The target is a YbhB/YbcL family Raf kinase inhibitor-like protein.

Target sequence: MRRLVLVSAGLLSVLVAQGAEMDLNSQAFRPGGMIPAKYTCDGADISPPLTLPDPPAGTKSFALIMDDPDAPVGTWVHWVIWNIPATTRALEENIPKTASLPNGARQGTNDFKRIGYGGPCPPSGTHRYFFKLYALDTTLNLPPETTKSVLEDTMRGHILVQADLIGKYTR

Starting nanobody (VHH), numbered sequentially along the chain: QVQLQESGGGLVQPGGSLRLSCAASGSITDLNVVGWYRQAPGKQREPVAISLDAGTMRYAEPVKGRFTISRDNAQNKVYLQMNSLKPEDTAVYYCWLLSLPTKRHSWGQGTQVTVSS

Folding the sequences together gives this model.
Amino acid sequence: MRRLVLVSAGLLSVLVAQGAEMDLNSQAFRPGGMIPAKYTCDGADISPPLTLPDPPAGTKSFALIMDDPDAPVGTWVHWVIWNIPATTRALEENIPKTASLPNGARQGTNDFKRIGYGGPCPPSGTHRYFFKLYALDTTLNLPPETTKSVLEDTMRGHILVQADLIGKYTR
Amino acid sequence: QVQLQESGGGLVQPGGSLRLSCAASGSITDLNVVGWYRQAPGKQREPVAISLDAGTMRYAEPVKGRFTISRDNAQNKVYLQMNSLKPEDTAVYYCWLLSLPTKRHSWGQGTQVTVSS
């Protein structure tokens, strides 16, 4: 007699839906597009505007890491920020370069040895800049000297979903 | 603007050694990332070695164990000691500096290194 193999996709569908529904965007450039000079060392060197998604249920905060894997002899970290309130839907351009932000978010140290955003500044050629947004099930208690590696270690086990936005810049 | 001038290039046999020097027109501090790039004929310029500060060095994989970058902040100089040279090391070598406060990049004019029998 006919055997119906029903693979319940219920659990898998929930996990896929959480991952597939979180997108990070910017009004300043399209995914994979060129980052305007305004947000780079050739311009005002301020953070671009970001549109944050609705996070999955259980999200307590966002974190964001911006880095350049195409930098000479290693990845260059441009921005480290955490404890972005889970209700946040936009980061306006030109986030202050301070350890504490009015919304309760915190910023760490980039590879320019500064707190906050440091824009694209490739020595030559076209580099890819990854804006990596993490939805976390907790908030984090980290000092202002926090680097990418410390943030990543502390986030481990707390990441519900990640979204990436890639921009490019040529010099 | 910091101006950079390389010296010490030349012709050397395989297995030989060269030491490149780079003189900077201004102060080199631990707020300057300094390094060496190279460009072989028909290829793109590639990073070779970077000194992030007085104690932190990074090397491209093809030169690890053979090349050593160093800096002398007191004399405003950067060096590249190149040992066990191979024909594939033949290139124009460029000194490079990044000022972390200003994010300005500076490049030297280049010095030719030729590894040939």

All structures and changes in binding described here are computational predictions, and none has been measured in the laboratory.

## Variant 1: positions 53 and 105

D53Y/H105Y ranks far worse than the starting design, which remains the current lead. Binder D53, in CDR2, normally forms a salt bridge with target K113, while H105, in CDR3, hydrogen-bonds to the backbone of target C121 and rests against P123. Tyrosine lacks the charge of the first and the geometry of the second. The variant cannot be placed reliably on the target, and either mutation could be responsible.

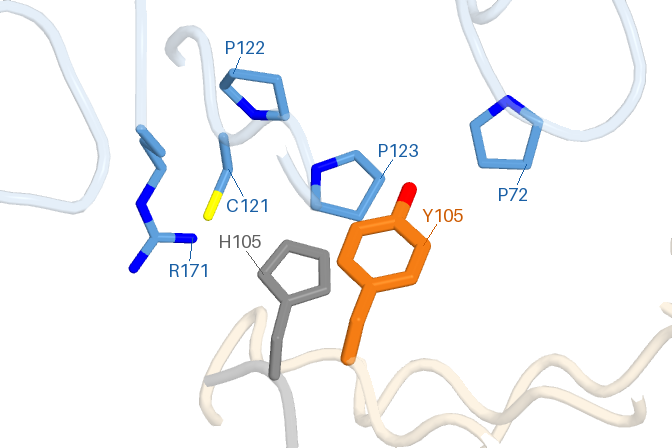
H105Y near target C121, P122 and P123, with the old side chain in gray, the new one in orange and target residues in blue. In every panel, a dashed line is a polar contact in that particular model; a bond that most other predictions lack is treated as absent in the text.

## Variant 2: positions 58, 100 and 105

Computed binding goes down sharply with R58I/L100F/H105I. In the current lead, CDR2 residue R58 lies against target V73, and CDR3 residue L100 fits against target W76, F112 and K113. Phenylalanine may be too bulky there, and isoleucine at 105 cannot make a side-chain hydrogen bond. Both explanations are tentative, since no dependable binding mode emerges.

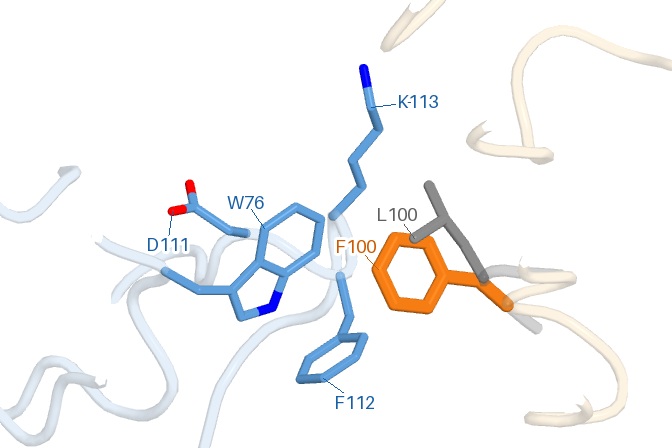
L100F beside target W76, F112 and K113, with the variant overlaid on the earlier design's pose.

## Variant 3: positions 53, 100 and 103

D53E/L100Y/K103Y is predicted to be severely damaging. The charge at 53 survives, but two large rings enter CDR3, where L100 and K103 both contact target F112. Binder K103 also touches target C41 and forms a salt bridge with D45. Crowding around F112 is plausible, although the modelled complex is too uncertain to show it.

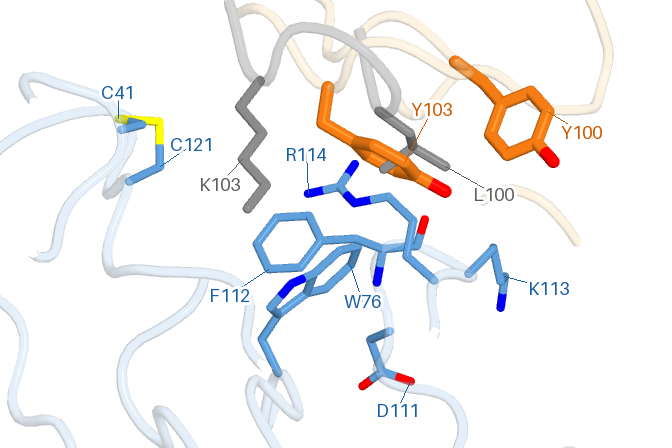
K103Y and L100Y near target C41, W76, F112 and K113.

## Variant 4: positions 98 and 103

The predicted effect of L98Y/K103G is strongly negative, and the starting design is retained. CDR3 residue L98, which leans on target W76, becomes a larger side chain with a polar tip. Glycine at 103 leaves nothing to meet target C41, D45 or F112 and may also loosen the loop. No credible pose is available to distinguish these effects.

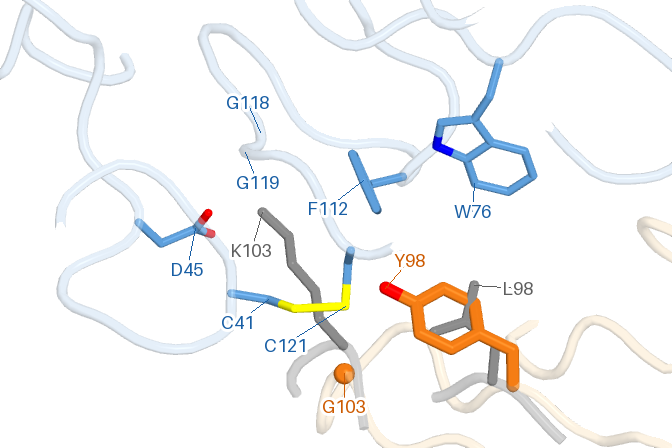
K103G and L98Y near target C41, D45, W76 and F112.

## Variant 5: positions 99, 101 and 103

S99D/P101I/K103L ranks better and becomes the current lead. Leucine at 103 keeps the contacts with target C41 and F112. It gives up the salt bridge to D45, but also removes a positive charge close to target K97, so a nonpolar side chain may suit this mixed environment better. Binder P101 only grazed target R114, and neither I101 nor either residue at 99 makes a lasting contact. These CDR3 mutations could still influence loop shape, so all three share the credit.

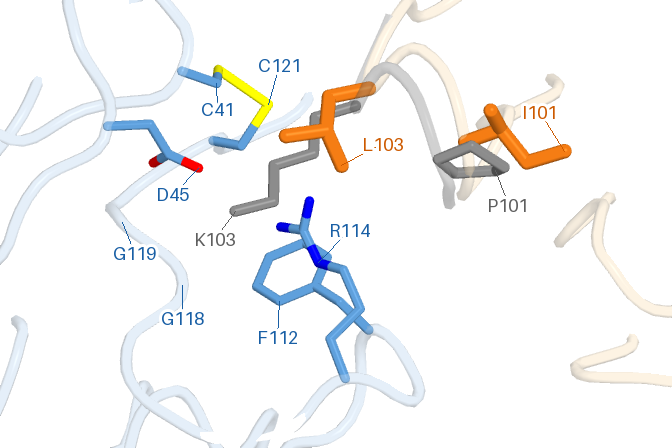
K103L and P101I near target C41, D45, F112 and R114.

## Variant 6: positions 53, 59 and 100

D53I/Y59E/L100Q is predicted to destabilize the complex greatly, and its placement becomes uncertain. In the current lead, CDR2 residues D53 and Y59 only brush target K113 and V73, respectively. L100 is more closely engaged, with target W76, F112 and K113. A polar amide against those aromatic rings is a likely liability, though the CDR2 mutations may contribute.

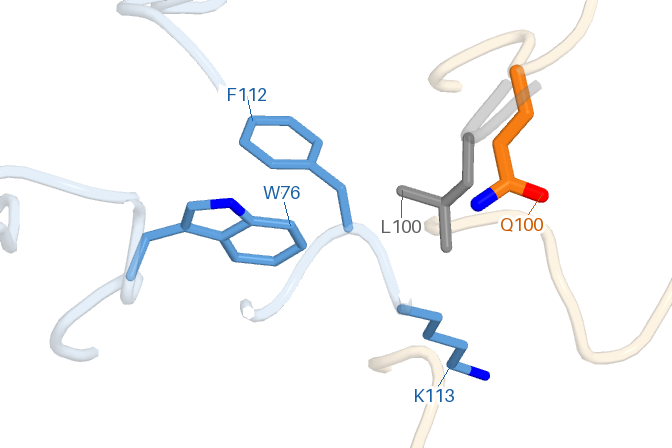
L100Q near target W76, F112 and K113, with the variant superimposed on the earlier design's pose.

## Variant 7: positions 52 and 98

Computed binding goes up with L52P/L98F, and both mutations are carried forward. L98 has no persistent contact in variant 5, whereas phenylalanine reaches target F112, plausibly a good pairing of aromatic rings. In CDR2, proline at 52 trades leucine's packing on target W76 for a light touch on V73.

The surrounding interface also shifts. Binder Y37 gains contact with target P123, W96 meets P72, and R58 hydrogen-bonds to the V73 backbone. Binder P47 and I50 leave target V73, and D30 loses a backbone hydrogen bond to K113. The gain may therefore reflect this wider rearrangement as well as the new ring.

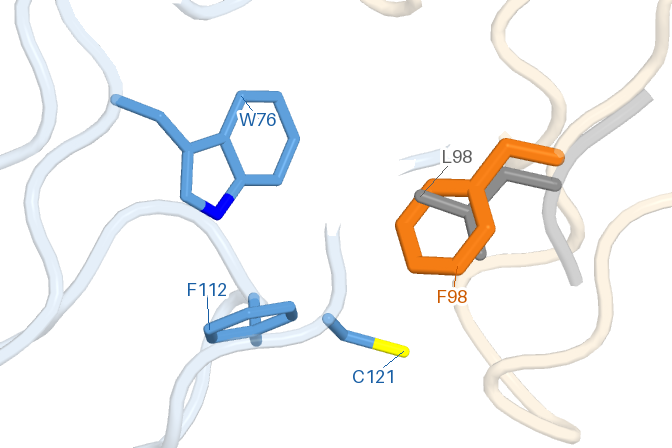
L98F beside target W76, F112 and C121.

## Variant 8: positions 32 and 54

N32S/A54E is predicted to be advantageous and becomes the current lead. Alanine at CDR2 position 54 made no sustained contact, but glutamate forms a salt bridge with target K113, giving that lysine an acidic partner next to binder D53. This probably helps offset the loss of a hydrogen bond between binder H105 and target R171. CDR1 position 32 has no regular contact before or after, although an indirect contribution remains possible.

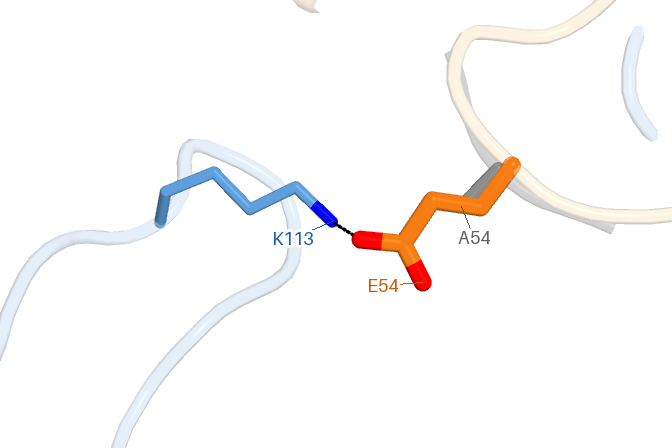
A54E beside target K113.

## Variant 9: positions 53 and 54

D53E/E54T ranks worse than the current lead. The longer acid at 53 keeps its salt bridge with target K113 and also packs against that side chain, but threonine at 54 no longer engages the target. Losing the second salt bridge is the simplest explanation, and the extra packing does not appear to compensate.

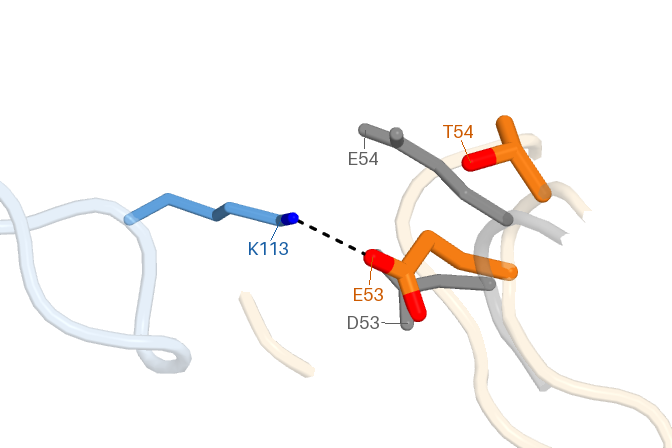
D53E and E54T near target K113.

## Variant 10: positions 100 and 103

With L100S/L103I, computed binding goes down. In the current lead, L100 packs against target W76, F112 and K113 and makes a backbone hydrogen bond to R114, whereas serine merely skims F112 and R114. Isoleucine at 103 retains leucine's contacts with target F112 and R114 and adds C121, while binder R58 gains a hydrogen bond to the target P72 backbone. The cost thus seems to lie mainly in the lost nonpolar surface at 100.

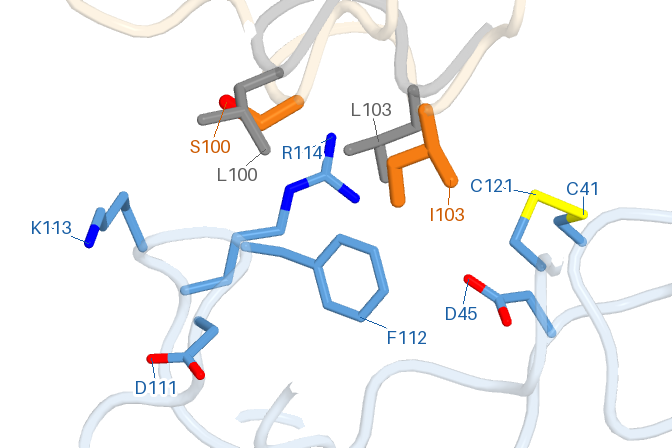
L103I and L100S near target F112, K113, R114 and C121.

## Variant 11: positions 32, 57 and 98

S32N/M57T/F98M is predicted to be highly damaging. F98 spans target W76 and F112 in the current lead, but methionine reaches only W76. Binder positions 32 and 57 lack stable contacts in both designs. Elsewhere, the salt bridge from binder E54 to target K113 disappears, and I50 and W96 leave target P72. New contacts from binder D30 to target K113, P47 to P72 and I50 to V73 partly restore the arrangement preceding variant 7, suggesting that the ring at 98 helps set the nanobody's position.

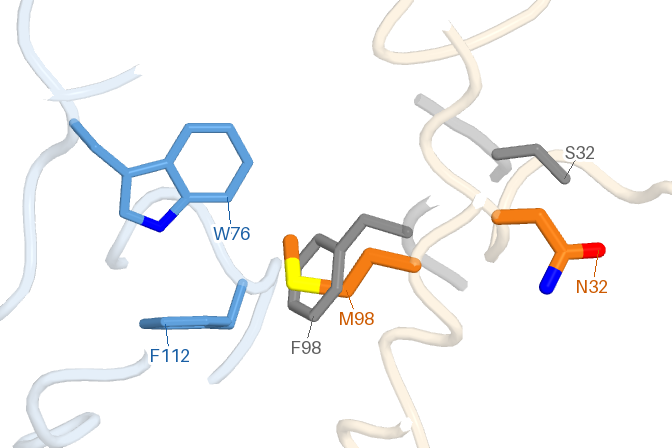
F98M and S32N, with target W76 and F112.

## Variant 12: positions 58 and 101

The predicted effect of R58S/I101E is negative. Serine at 58 exchanges arginine's packing on target V73 for a hydrogen bond to the P72 backbone. Position 101 keeps its backbone hydrogen bond to target R114, but the new glutamate forms no salt bridge with it. Binder H105 regains its hydrogen bond to target R171. Reduced coverage of V73 may matter, though the contacts do not clearly explain the decline.

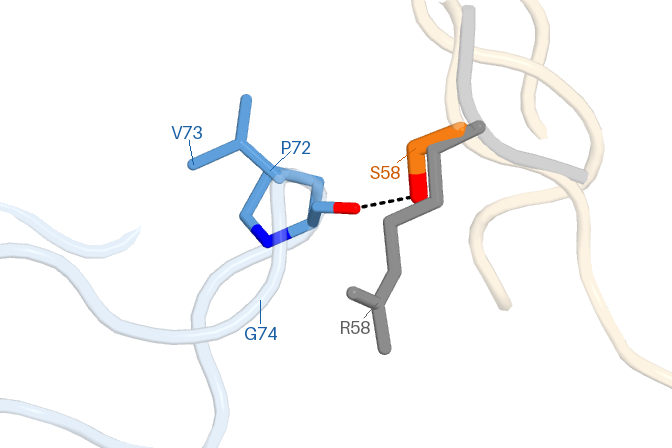
R58S beside target P72, V73 and G74.

## Variant 13: positions 33 and 103

V33E/L103A ranks far below the current lead and yields no trustworthy pose. CDR1 residue V33 lies at the edge of contact with target V73 and W76, so glutamate would bring a charge toward a largely nonpolar surface. Alanine at 103 is probably too short to reproduce leucine's packing on target F112 and R114. Either could account for the result.

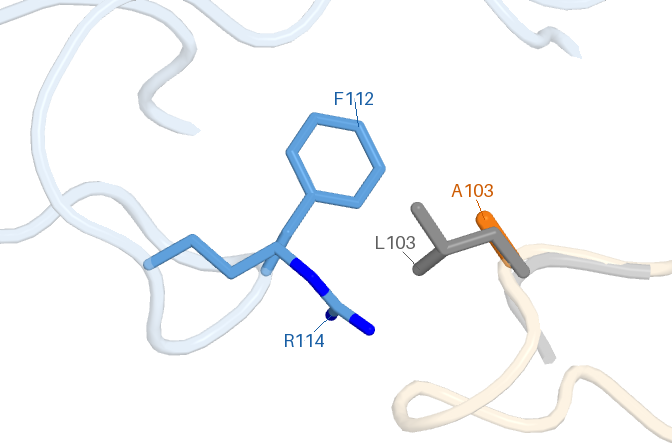
L103A near target F112 and R114, with the variant laid over the earlier design's pose.

## Variant 14: positions 53 and 54

D53E/E54L is predicted to destabilize the complex. E53 preserves a salt bridge with target K113, but leucine at 54 finds no consistent partner, and binder L100 loses contact with target F112. As in variant 9, removing the acid at 54 is a likely cause. Both variants also contain D53E, however, so a cost from that mutation cannot be excluded.

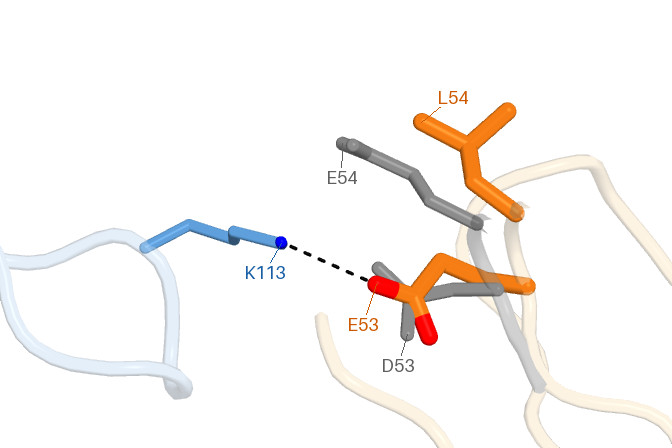
D53E and E54L near target K113.

## Variant 15: positions 52 and 100

Computed binding falls steeply for P52Y/L100D, and no well-defined complex is obtained. Aspartate replaces the leucine that covers target W76, F112 and K113. Although target K113 and R114 offer nearby positive charges, a short carboxylate is probably costly to bury beside the aromatic rings. Tyrosine at 52 may additionally disturb CDR2, where proline lightly touches target V73.

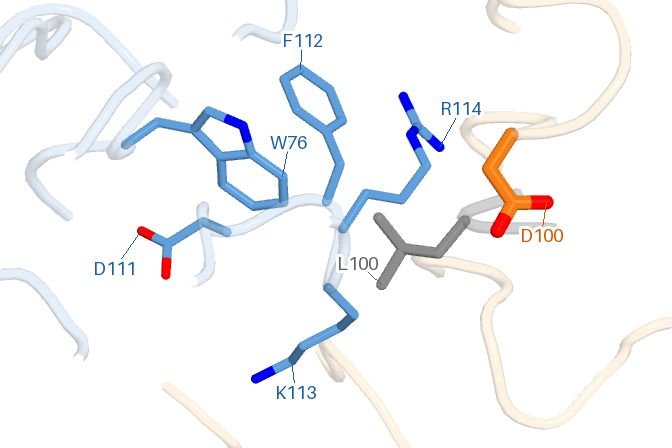
L100D among target W76, F112, K113 and R114.

## Variant 16: positions 52 and 53

P52G/D53E ranks much worse. E53 both packs against target K113 and keeps the salt bridge, but glycine at 52 loses the slight contact with target V73, and binder L100 separates from K113. These modest changes hardly explain so large a drop. One possibility is that proline holds CDR2 in a useful shape that flexible glycine cannot maintain.

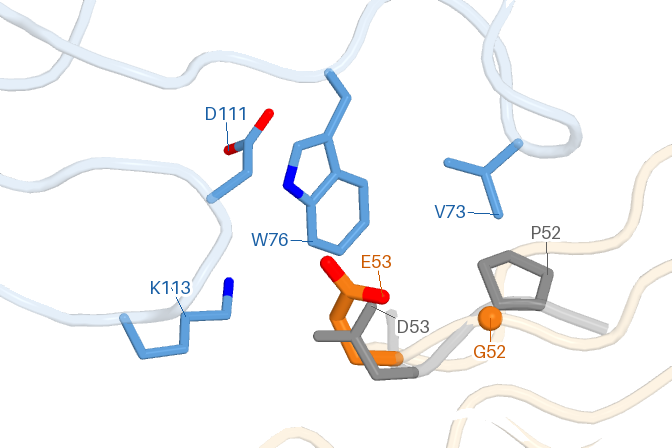
D53E and P52G near target V73, W76 and K113.

## Variant 17: positions 50 and 54

I50L/E54R has a large negative predicted effect. Arginine at 54 replaces the salt bridge to target K113 with two positive charges in close proximity. In CDR2, leucine at 50 keeps contact with target P72 and adds V73, while binder F98 gains target C121 and W96 loses P72. Repulsion would explain why this variant fares worse than those with neutral replacements for E54, although I50L may share the cost.

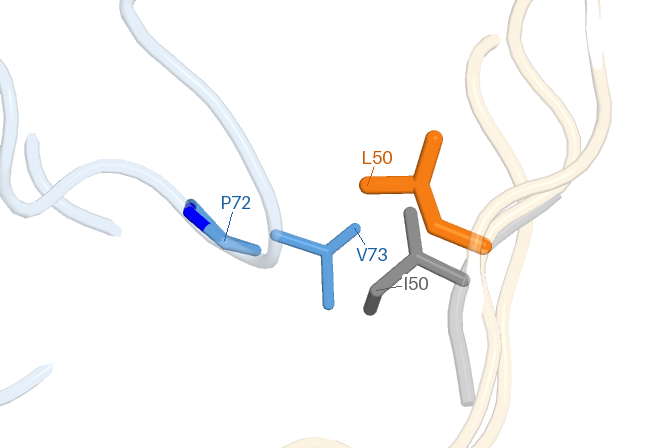
I50L beside target P72 and V73.

## Variant 18: positions 50, 52 and 53

I50Y/P52A/D53Y is predicted to destabilize the complex markedly. Tyrosine at 50 shifts from target P72 to V73, packing against it and hydrogen-bonding to its backbone. Alanine at 52 loses touch with the target, and tyrosine at 53 lies against target K113 without a salt bridge. Binder F98 and L103 gain target C121 and C41, respectively, but W96 leaves P72 and L100 leaves K113. The added contacts apparently cannot replace the charge pairing and packing that are lost.

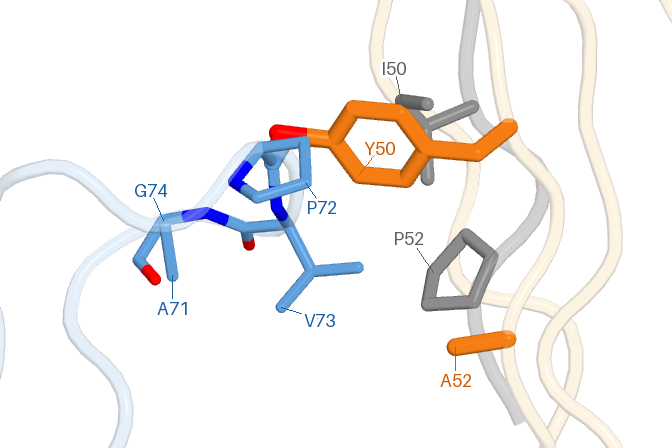
I50Y and P52A near target P72, V73 and G74.

## What the predictions favor

Variant 8 is the best design overall. It carries N32S/L52P/A54E/L98F/S99D/P101I/K103L, ranks far better than the starting nanobody and has a confidently predicted interface.

Final sequence: QVQLQESGGGLVQPGGSLRLSCAASGSITDLSVVGWYRQAPGKQREPVAISPDEGTMRYAEPVKGRFTISRDNAQNKVYLQMNSLKPEDTAVYYCWLFDLITLRHSWGQGTQVTVSS

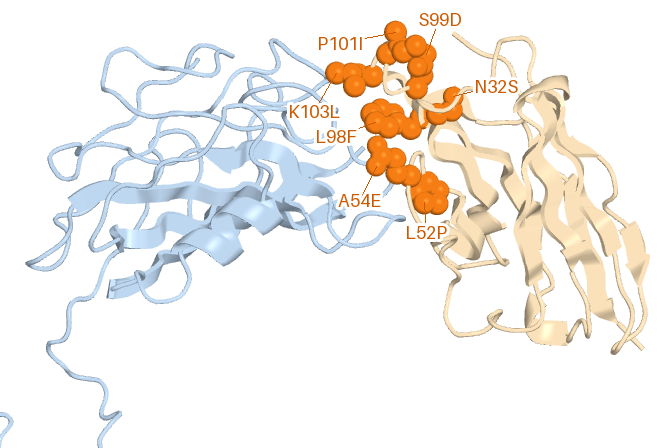
The final complex, with the target in pale blue, the binder in pale orange and side chains that differ from the start as orange spheres.

Because every variant combines mutations, the preferences at individual positions are inferences. Around target W76 and F112, the predictions favor nonpolar CDR3 side chains of suitable size: phenylalanine at 98 and leucine at 100 and 103. Every variant that replaces L100 ranks worse, whether the replacement is aromatic, polar or charged. Binder positions 100 and 101 also make backbone hydrogen bonds to target R114.

At target K113, the favored arrangement is an acidic CDR2 pair, D53 and E54, beside proline at 52. Target P72, V73, P122 and P123 offer further nonpolar surface, covered by binder I50, R58, W96 and H105 and the framework residues Y37 and W107. H105 also provides a hydrogen bond to the target C121 backbone.

The predictions argue against a neutral or, especially, positive residue at binder position 54, loss of the acid at 53 or the proline at 52, and very small side chains at 103. Additional contacts alone do not ensure a better rank: the favored design keeps both the close packing on target W76 and F112 and the charge pairing with K113.